The target is a bacterial 8-oxo-dGTP diphosphatase.

Target sequence: MKTIHVAAAIILDGNKILACQRGYGEFKGGWEFPGGKLEPNETAEQACIREIKEELSVDIEVARHLYTAEHDYDTFHLSMDCFVCSIVSGTIVDTEHEDMKWLPLDNLWSVDWLPADIKVVGAIEASLA

Starting binder: NEEEELKELIKILKRLYRKVMQFAEELAKTDPGSPEAKNLIELIIILMKRMAKTYEKIVEIIEQMQ

Computed backbone of the complex, before any changes:
């Protein structure tokens, strides 16, 4: 089974995190943390920063690695490194996603998360306990 | 207000329930002990724990409406 390595940003602003609704592809309509695949010779942290700049047009600062979600899909294994981040410059310009929401930390389940992202939300809530 | 908060929590509860049932149906078709079964069990546990917390909050709100 092929493993796809991705990096995802848990972008924190006060008591809210950014959730994004996929606009395209197999998982269209599902909610996720923004991010994407690692490129050759790129660390997961570097991929996280690059993908957020590409997708959302903002510069982020990575505070820490929170969680690596492992998930088996039908045709591939997903390995997703999740980083707690904050926006340091720019204004979000959404060209990749169908919708975006800032979710309060006490209301993270108000959107329909993709399976791997359900595990990430679980990890976020566990880290707050 | 309490009525709007209650409606939102009920909406969340319905979504969580739908996802649990969906994963449970898939689990029933999956070989016990497989990696796929482990994924589904993890997801069901996470969602059911969240459902329990959601029920508790709903009860608190209903009690406050008295």
């Amino acid at each position: 089974m092929k493993t796809i390595h991705v990096a995802a940003a848990i972008i924190l602003d006060g008591n809210k995190i950014l959730a994004c609704q996929r606009g395209y592809g197999e998982f269209k309509g599902g909610w996720e943390f923004p991010g994407g695949k690692l490129e050759p010779n790129e660390t997961a942290e570097q991929a996280c920063i690059r993908e957020i700049k590409e997708e959302l047009s903002v510069d982020i600062e990575v505070a820490r690695h929170l969680y690596t979600a492992e998930h088996d899909y039908d045709t591939f294994h997903l390995s997703m490194d999740c980083f707690v981040c904050s926006i340091v410059s720019g204004t979000i310009v959404d060209t990749e996603h169908e919708d975006m929401k800032w979710l309060p930390l006490d209301n993270l389940w108000s959107v329909d998360w993709l399976p791997a992202d359900i595990k990430v939300v679980g990890a976020i809530e566990a880290s707050l306990a | 207000n309490e009525e709007e908060e209650l409606k939102e929590l009920i909406k969340i509860l319905k979504r969580l329930y739908r996802k649990v049932m969906q994963f449970a149906e898939e689990l029933a078709k999956t070989d016990p002990g497989s990696p796929e079964a482990k994924n589904l069990i993890e997801l069901i546990i996470i969602l059911m724990k969240r459902m329990a917390k959601t029920y508790e909050k709903i009860v608190e709100i209903i009690e406050q409406m008295q």

Every structure here, like every gain, loss or tie, is a computed estimate rather than a measurement.

How does predicted affinity change with the binder swap N39S?

Result: Predicted affinity rises. In the binder's second helix, Asn39 rests against target His71, whereas the smaller serine hydrogen-bonds to target His71 and Lys119. A short polar side chain seems to fit better here. This mutant becomes the parent, the design on which further swaps are made.

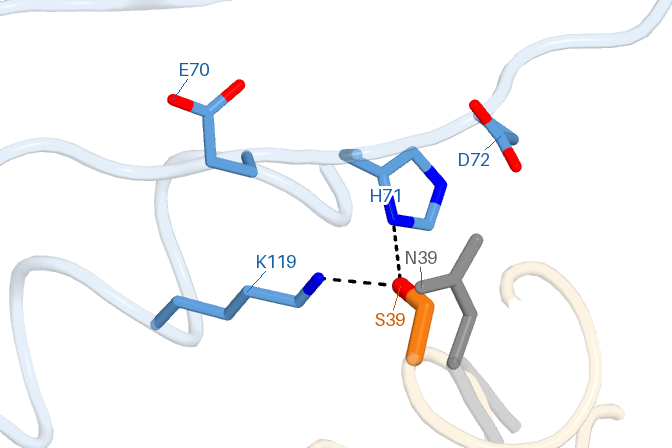
N39S near target His71 and Lys119, with the old side chain gray, the new one orange and target residues blue. Throughout, dashed lines are the polar contacts of just the one model drawn; a bond that most other predictions lack is treated as absent in the text.

Should we expect R15K+S39H to bind worse than the parent?

Result: Yes, far worse in the prediction. The parent's Arg15, in the first helix, hydrogen-bonds to the backbone of target Trp109 and Ser110. Lysine may not reproduce those bonds, and histidine may crowd the space Ser39 occupies, but the mutant cannot be placed reliably, so its contacts are unknown. The parent stays.

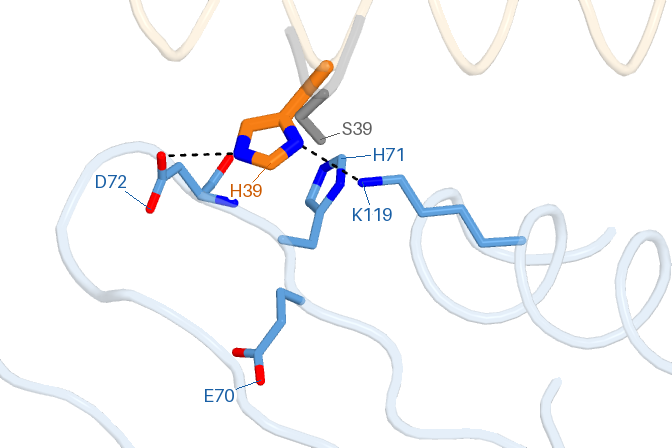
S39H near target His71, Asp72 and Lys119.

True or false: P35H+R50Y strengthens predicted binding?

Result: False; predicted binding weakens, and we keep the parent. In the second helix, His35 hydrogen-bonds to target Asp72, which proline only grazed. Tyr50 still lies against target Trp109 but loses arginine's salt bridge to target Glu125, a loss that may outweigh the new bond.

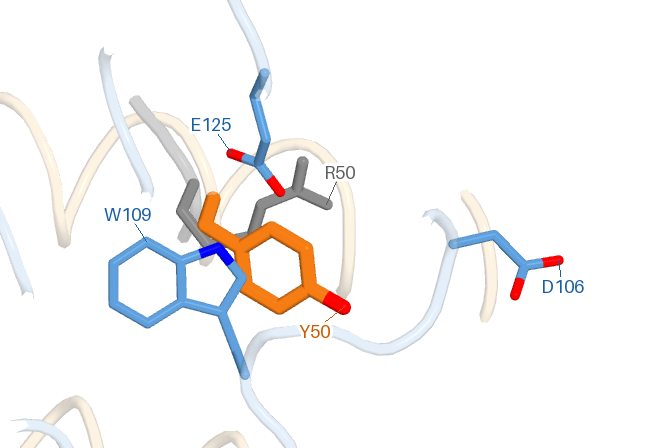
R50Y near target Trp109 and Glu125.

What does E42Q+R50I do to predicted affinity?

Result: Predicted affinity falls sharply. In the second helix, Gln42 offers target Lys119 a hydrogen bond in place of a salt bridge, while Ile50 touches target Trp109 but loses Glu125. Binder Ser39 also loses its hydrogen bonds. Removing both charge pairs is a likely cause, and neither swap is kept.

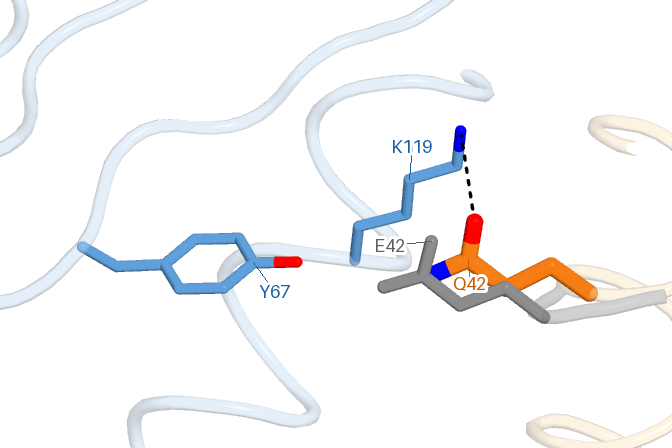
E42Q near target Tyr67 and Lys119.

Is R15F+S39Q expected to bind worse than the parent?

Result: Yes, it is predicted to bind much worse, so we drop it. Binder Phe15 still touches target Val111 and Asp112, but its ring cannot donate arginine's hydrogen bonds to the target backbone. Binder Gln39 bonds to target His71 and the backbone of Asp72, apparently without making up the difference.

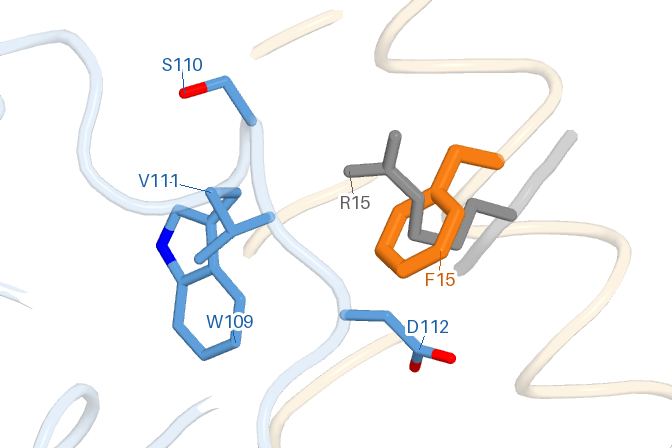
R15F near target Trp109, Ser110, Val111 and Asp112.

True or false: R15S+L43V tightens modelled binding?

Result: False; modelled binding gets far weaker. Binder Ser15 hydrogen-bonds to target Asp112 but gives up the backbone bonds. In the second helix, Val43 keeps leucine's target partners, Pro115, Ile118 and Lys119, though it may fill the space less well, and binder Ser39 loses its hydrogen bonds. The parent stands.

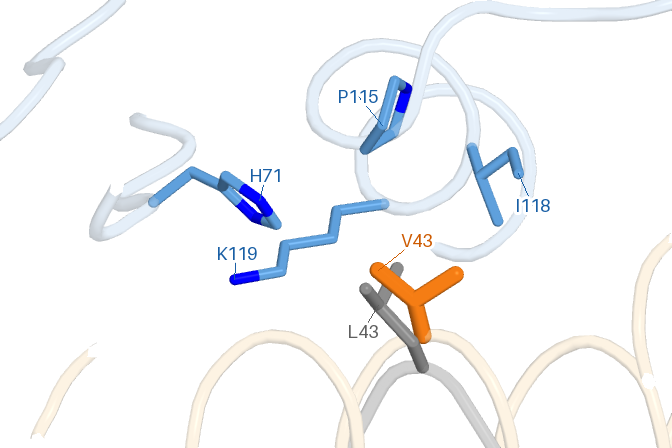
L43V near target Pro115, Ile118 and Lys119.

Where does E36R+L47F take predicted affinity?

Result: Predicted affinity drops steeply, and these second-helix swaps are discarded. Arginine would remove the like-charge pairing of binder Glu36 with target Asp72, while phenylalanine may be too bulky where binder Leu47 meets target Trp109 and Ile118. With no dependable structure of the complex, we cannot blame either.

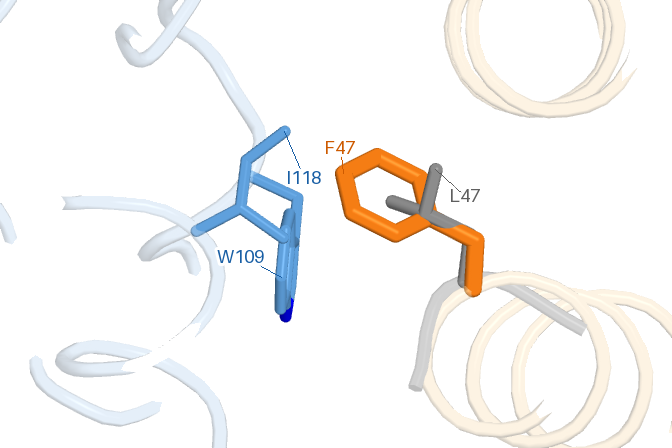
L47F near target Trp109 and Ile118, with the mutant overlaid on the parent's pose.

Would we expect E36V to bind worse than the parent?

Result: No, predicted binding is about the same. Binder Val36 rests against target Asp72 without glutamate's repulsion. Meanwhile, binder Ser39 trades its hydrogen bonds to target His71 and Lys119 for one to the Asp72 backbone. Gains and losses may cancel, and the parent is unchanged.

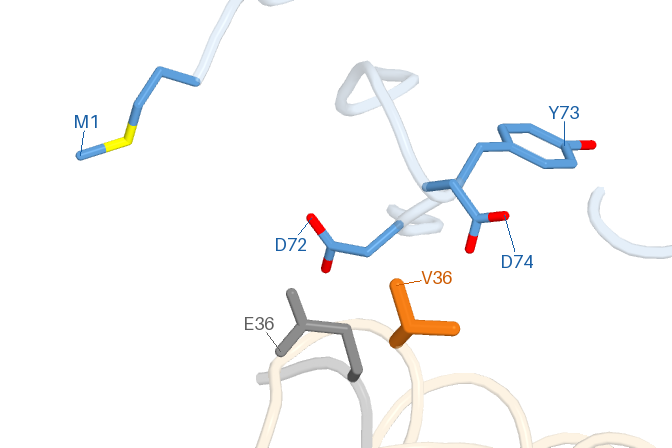
E36V near target Asp72, Tyr73 and Asp74.

True or false: L16W improves predicted binding?

Result: False; predicted binding is much weaker, so leucine stays. In the first helix, Leu16 touches target Trp109. Tryptophan adds a bond to that residue's backbone and reaches target Asp112, Trp113 and Ile118. Yet binder Ile46 loses target Trp109, and binder Ser39 its bond to His71, suggesting that the large ring unseats the second helix.

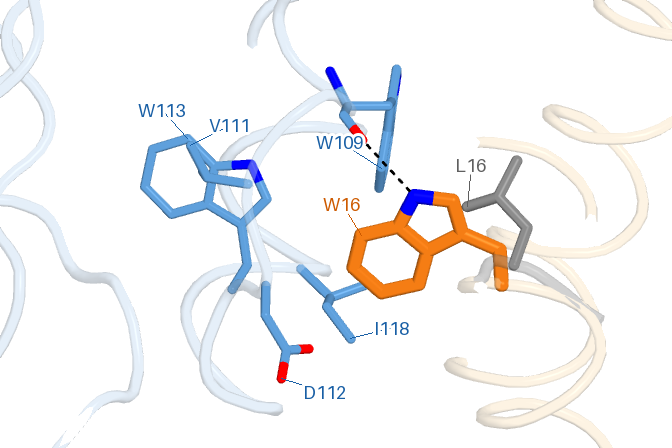
L16W near target Trp109, Asp112, Trp113 and Ile118.

How does predicted affinity respond to K11R+R15M?

Result: Predicted affinity rises, giving us a new parent. Binder Met15 keeps contact with target Val111 and Asp112 but loses the backbone bonds. One helical turn away, Arg11 bonds to the backbone of target Ser110, where lysine had no lasting contact. Binder Arg18 gains a salt bridge to target Asp112, and binder Lys19 a bond to the target's Trp113 backbone. These neighbors may take over Arg15's polar role.

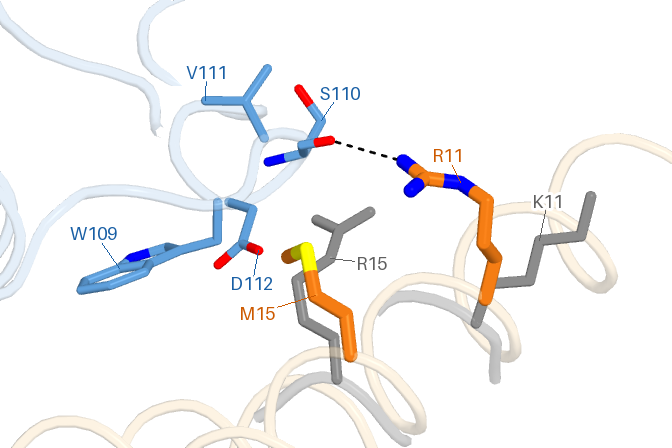
K11R+R15M near target Ser110, Val111 and Asp112.

Should L16E+L43Q be expected to bind worse than this parent?

Result: Yes, far worse by prediction, and it is set aside. Binder Leu16 skims target Trp109, while Leu43 nestles among target His71, Pro115, Ile118 and Lys119. Burying polar groups against this largely hydrophobic surface is probably costly, though the mutant's placement is too uncertain to show new contacts.

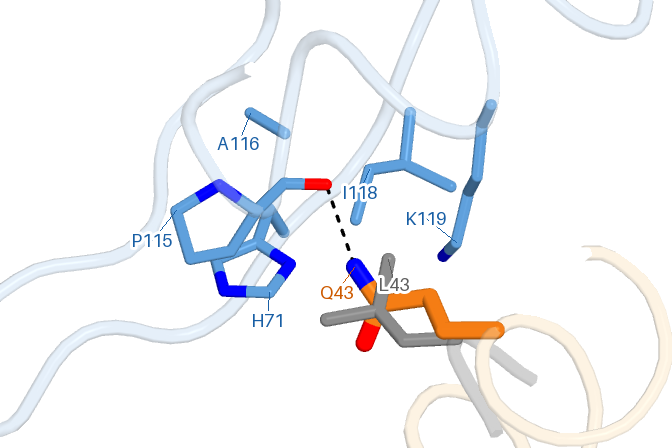
L43Q near target His71, Pro115, Ile118 and Lys119.

True or false: E8D strengthens computed binding?

Result: False; computed binding weakens greatly, so glutamate remains. In the first helix, Glu8 only brushes target Ser110, and the shorter aspartate only brushes target Asn107. These contacts do not explain so large a loss.

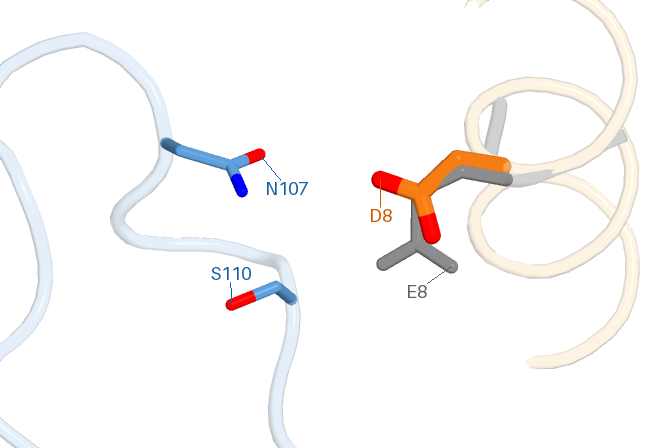
E8D near target Asn107 and Ser110.

What happens to predicted affinity with R11W?

Result: Predicted affinity falls. Binder Trp11 leans on target Ser110 without arginine's bond to its backbone, and binder Met15 loses touch with target Val111. The hydrogen bond appears to be worth more than aromatic bulk, and we keep arginine.

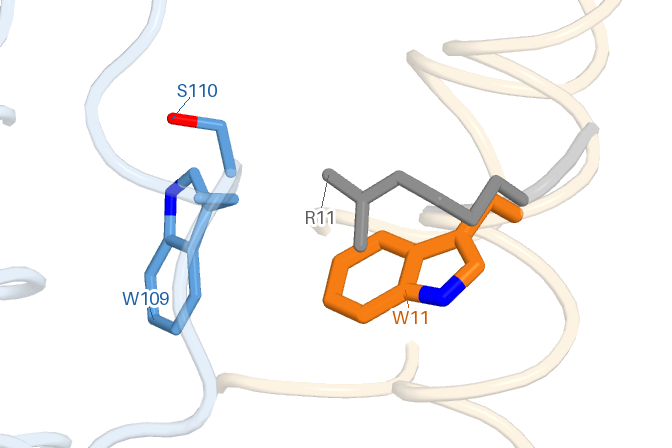
R11W near target Trp109 and Ser110.

Do we expect P35G+E36V to bind worse than the parent?

Result: No, it is predicted to bind better and becomes the parent. Binder Val36 removes a negative charge near target Asp74 and settles against Asp72, which Gly35 touches less than proline did. Binder Arg18 loses its salt bridge. Since E36V alone was neutral in an earlier parent, glycine may help valine fit, but the intervening swaps could also matter.

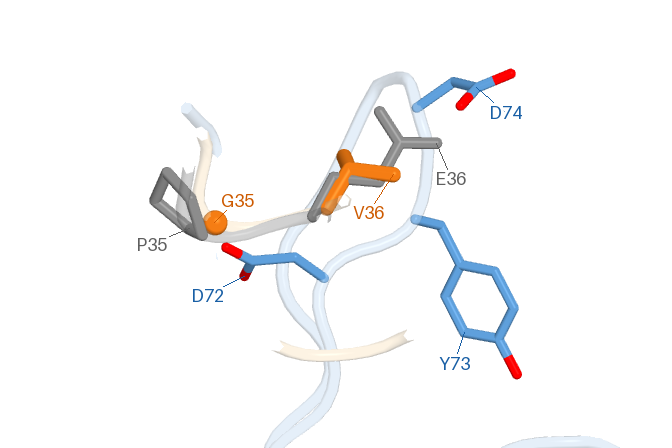
P35G+E36V near target Asp72, Tyr73 and Asp74.

True or false: E42V+L47V makes predicted binding stronger?

Result: False; predicted binding gets weaker, and the parent holds. Binder Val42 touches target Lys119 but cannot form glutamate's salt bridge, while Val47 meets target Ile118 as leucine did. The missing charge is a plausible cause, although the smaller side chain at 47 may contribute.

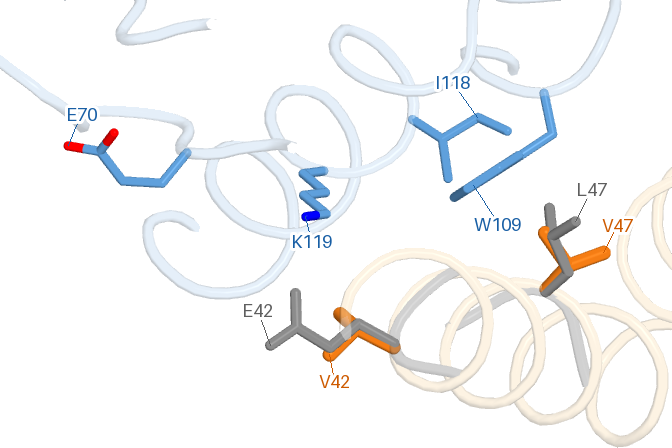
E42V+L47V near target Trp109, Ile118 and Lys119.

How does R50Y alone affect predicted affinity?

Result: Predicted affinity falls. Binder Tyr50 lies against both target Trp109 and Glu125, but the salt bridge is gone. With the swap now isolated, we can infer that Glu125 favors a positive partner over mere contact. Arginine stays.

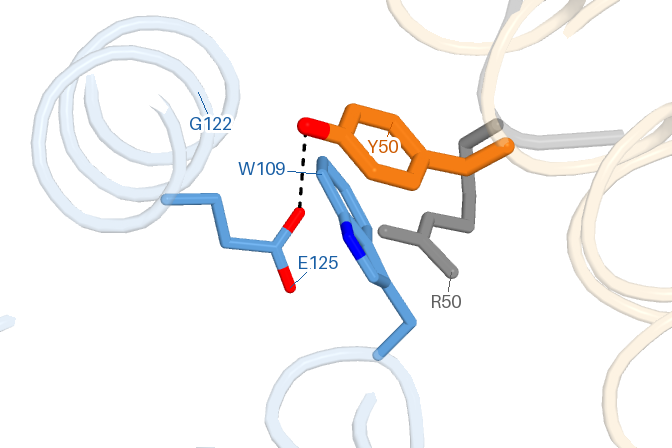
R50Y near target Trp109, Gly122 and Glu125.

Is Y17K+K38N predicted to bind worse than the parent?

Result: No, it is expected to bind about equally well. Binder positions 17 and 38, in the first and second helices, make no persistent target contact before or after, which fits the tie. Neither swap is adopted.

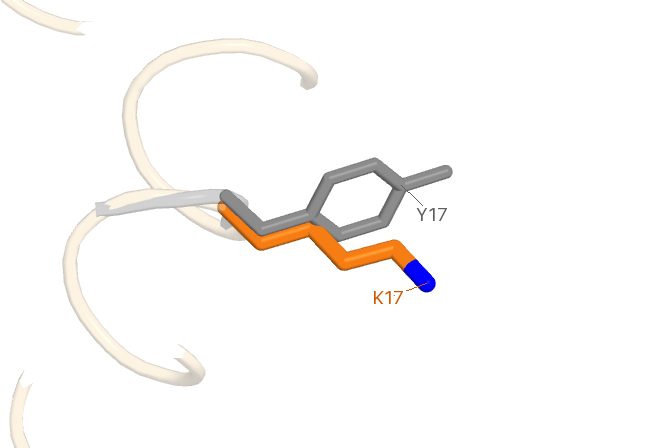
Y17K, with no target residue close enough to draw.

True or false: N1S strengthens modelled binding?

Result: False; modelled binding is essentially unchanged. Neither asparagine nor serine engages the target steadily from the loop at the binder's N-terminus, and the parent remains.

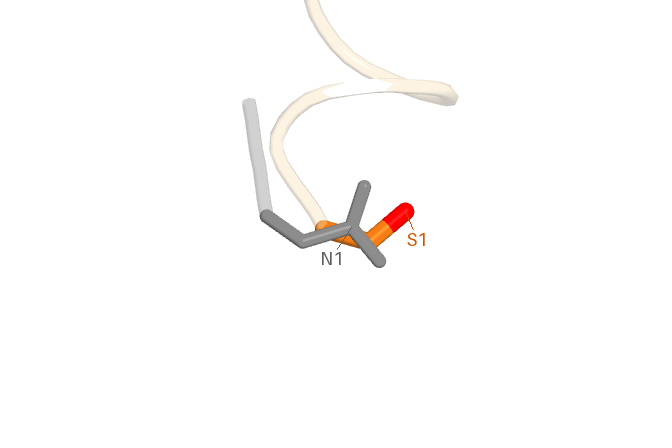
N1S, with no target residue near enough to show.

What change in predicted affinity follows Y17E+K38N?

Result: Predicted affinity holds steady, and we keep the parent. Neither binder position gains a stable target contact. Opposite charges at 17 have now given similar outcomes, suggesting that the target hardly senses this site.

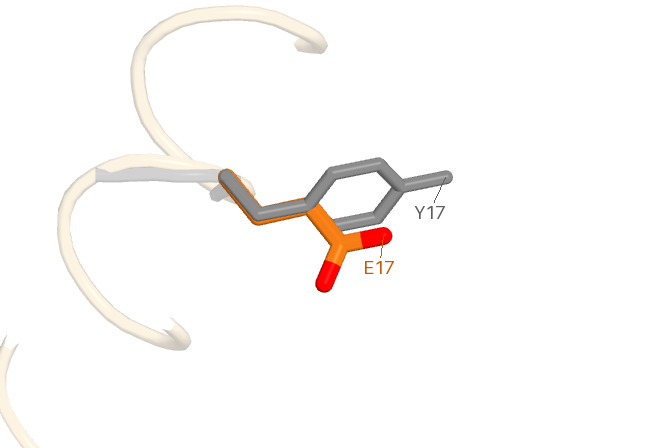
Y17E, with no target residue within drawing range.

The best design overall carries K11R+R15M+P35G+E36V+S39 in place of Asn39. It is predicted to bind far better than the start, and its interface is modelled with confidence.

Final binder: NEEEELKELIRILKMLYRKVMQFAEELAKTDPGSGVAKSLIELIIILMKRMAKTYEKIVEIIEQMQ

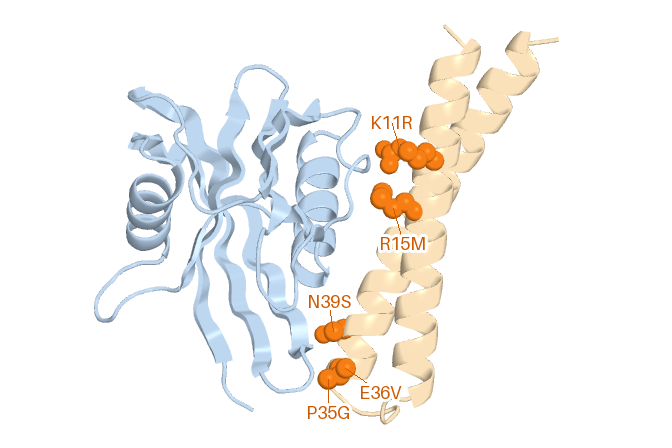
The final complex, with the target pale blue, the binder pale orange and side chains changed from the start as orange spheres.

So what does this target want? The predictions favor a hydrophobic center, with binder Ile12, Phe23, Leu43, Ile46 and Leu47 covering the surface around target Trp109, Pro115 and Ile118. Beside it they favor complementary charges: binder Lys19 for target Asp112, Glu42 for target Lys119, and Arg50 for target Glu125.

Along the target loop around Ser110, they favor an arginine that bonds to the backbone, here binder Arg11, with Met15 packed alongside. Near target His71 and Asp72, they favor a small serine at binder position 39 and the uncharged pair Gly35 and Val36.

They disfavor losing the binder's charge at 50, placing tryptophan at 11 or 16, and, for unclear reasons, shortening Glu8. On the less direct evidence of paired swaps, they also discourage neutralizing Glu42, enlarging Ser39, and replacing Leu43 or Leu47.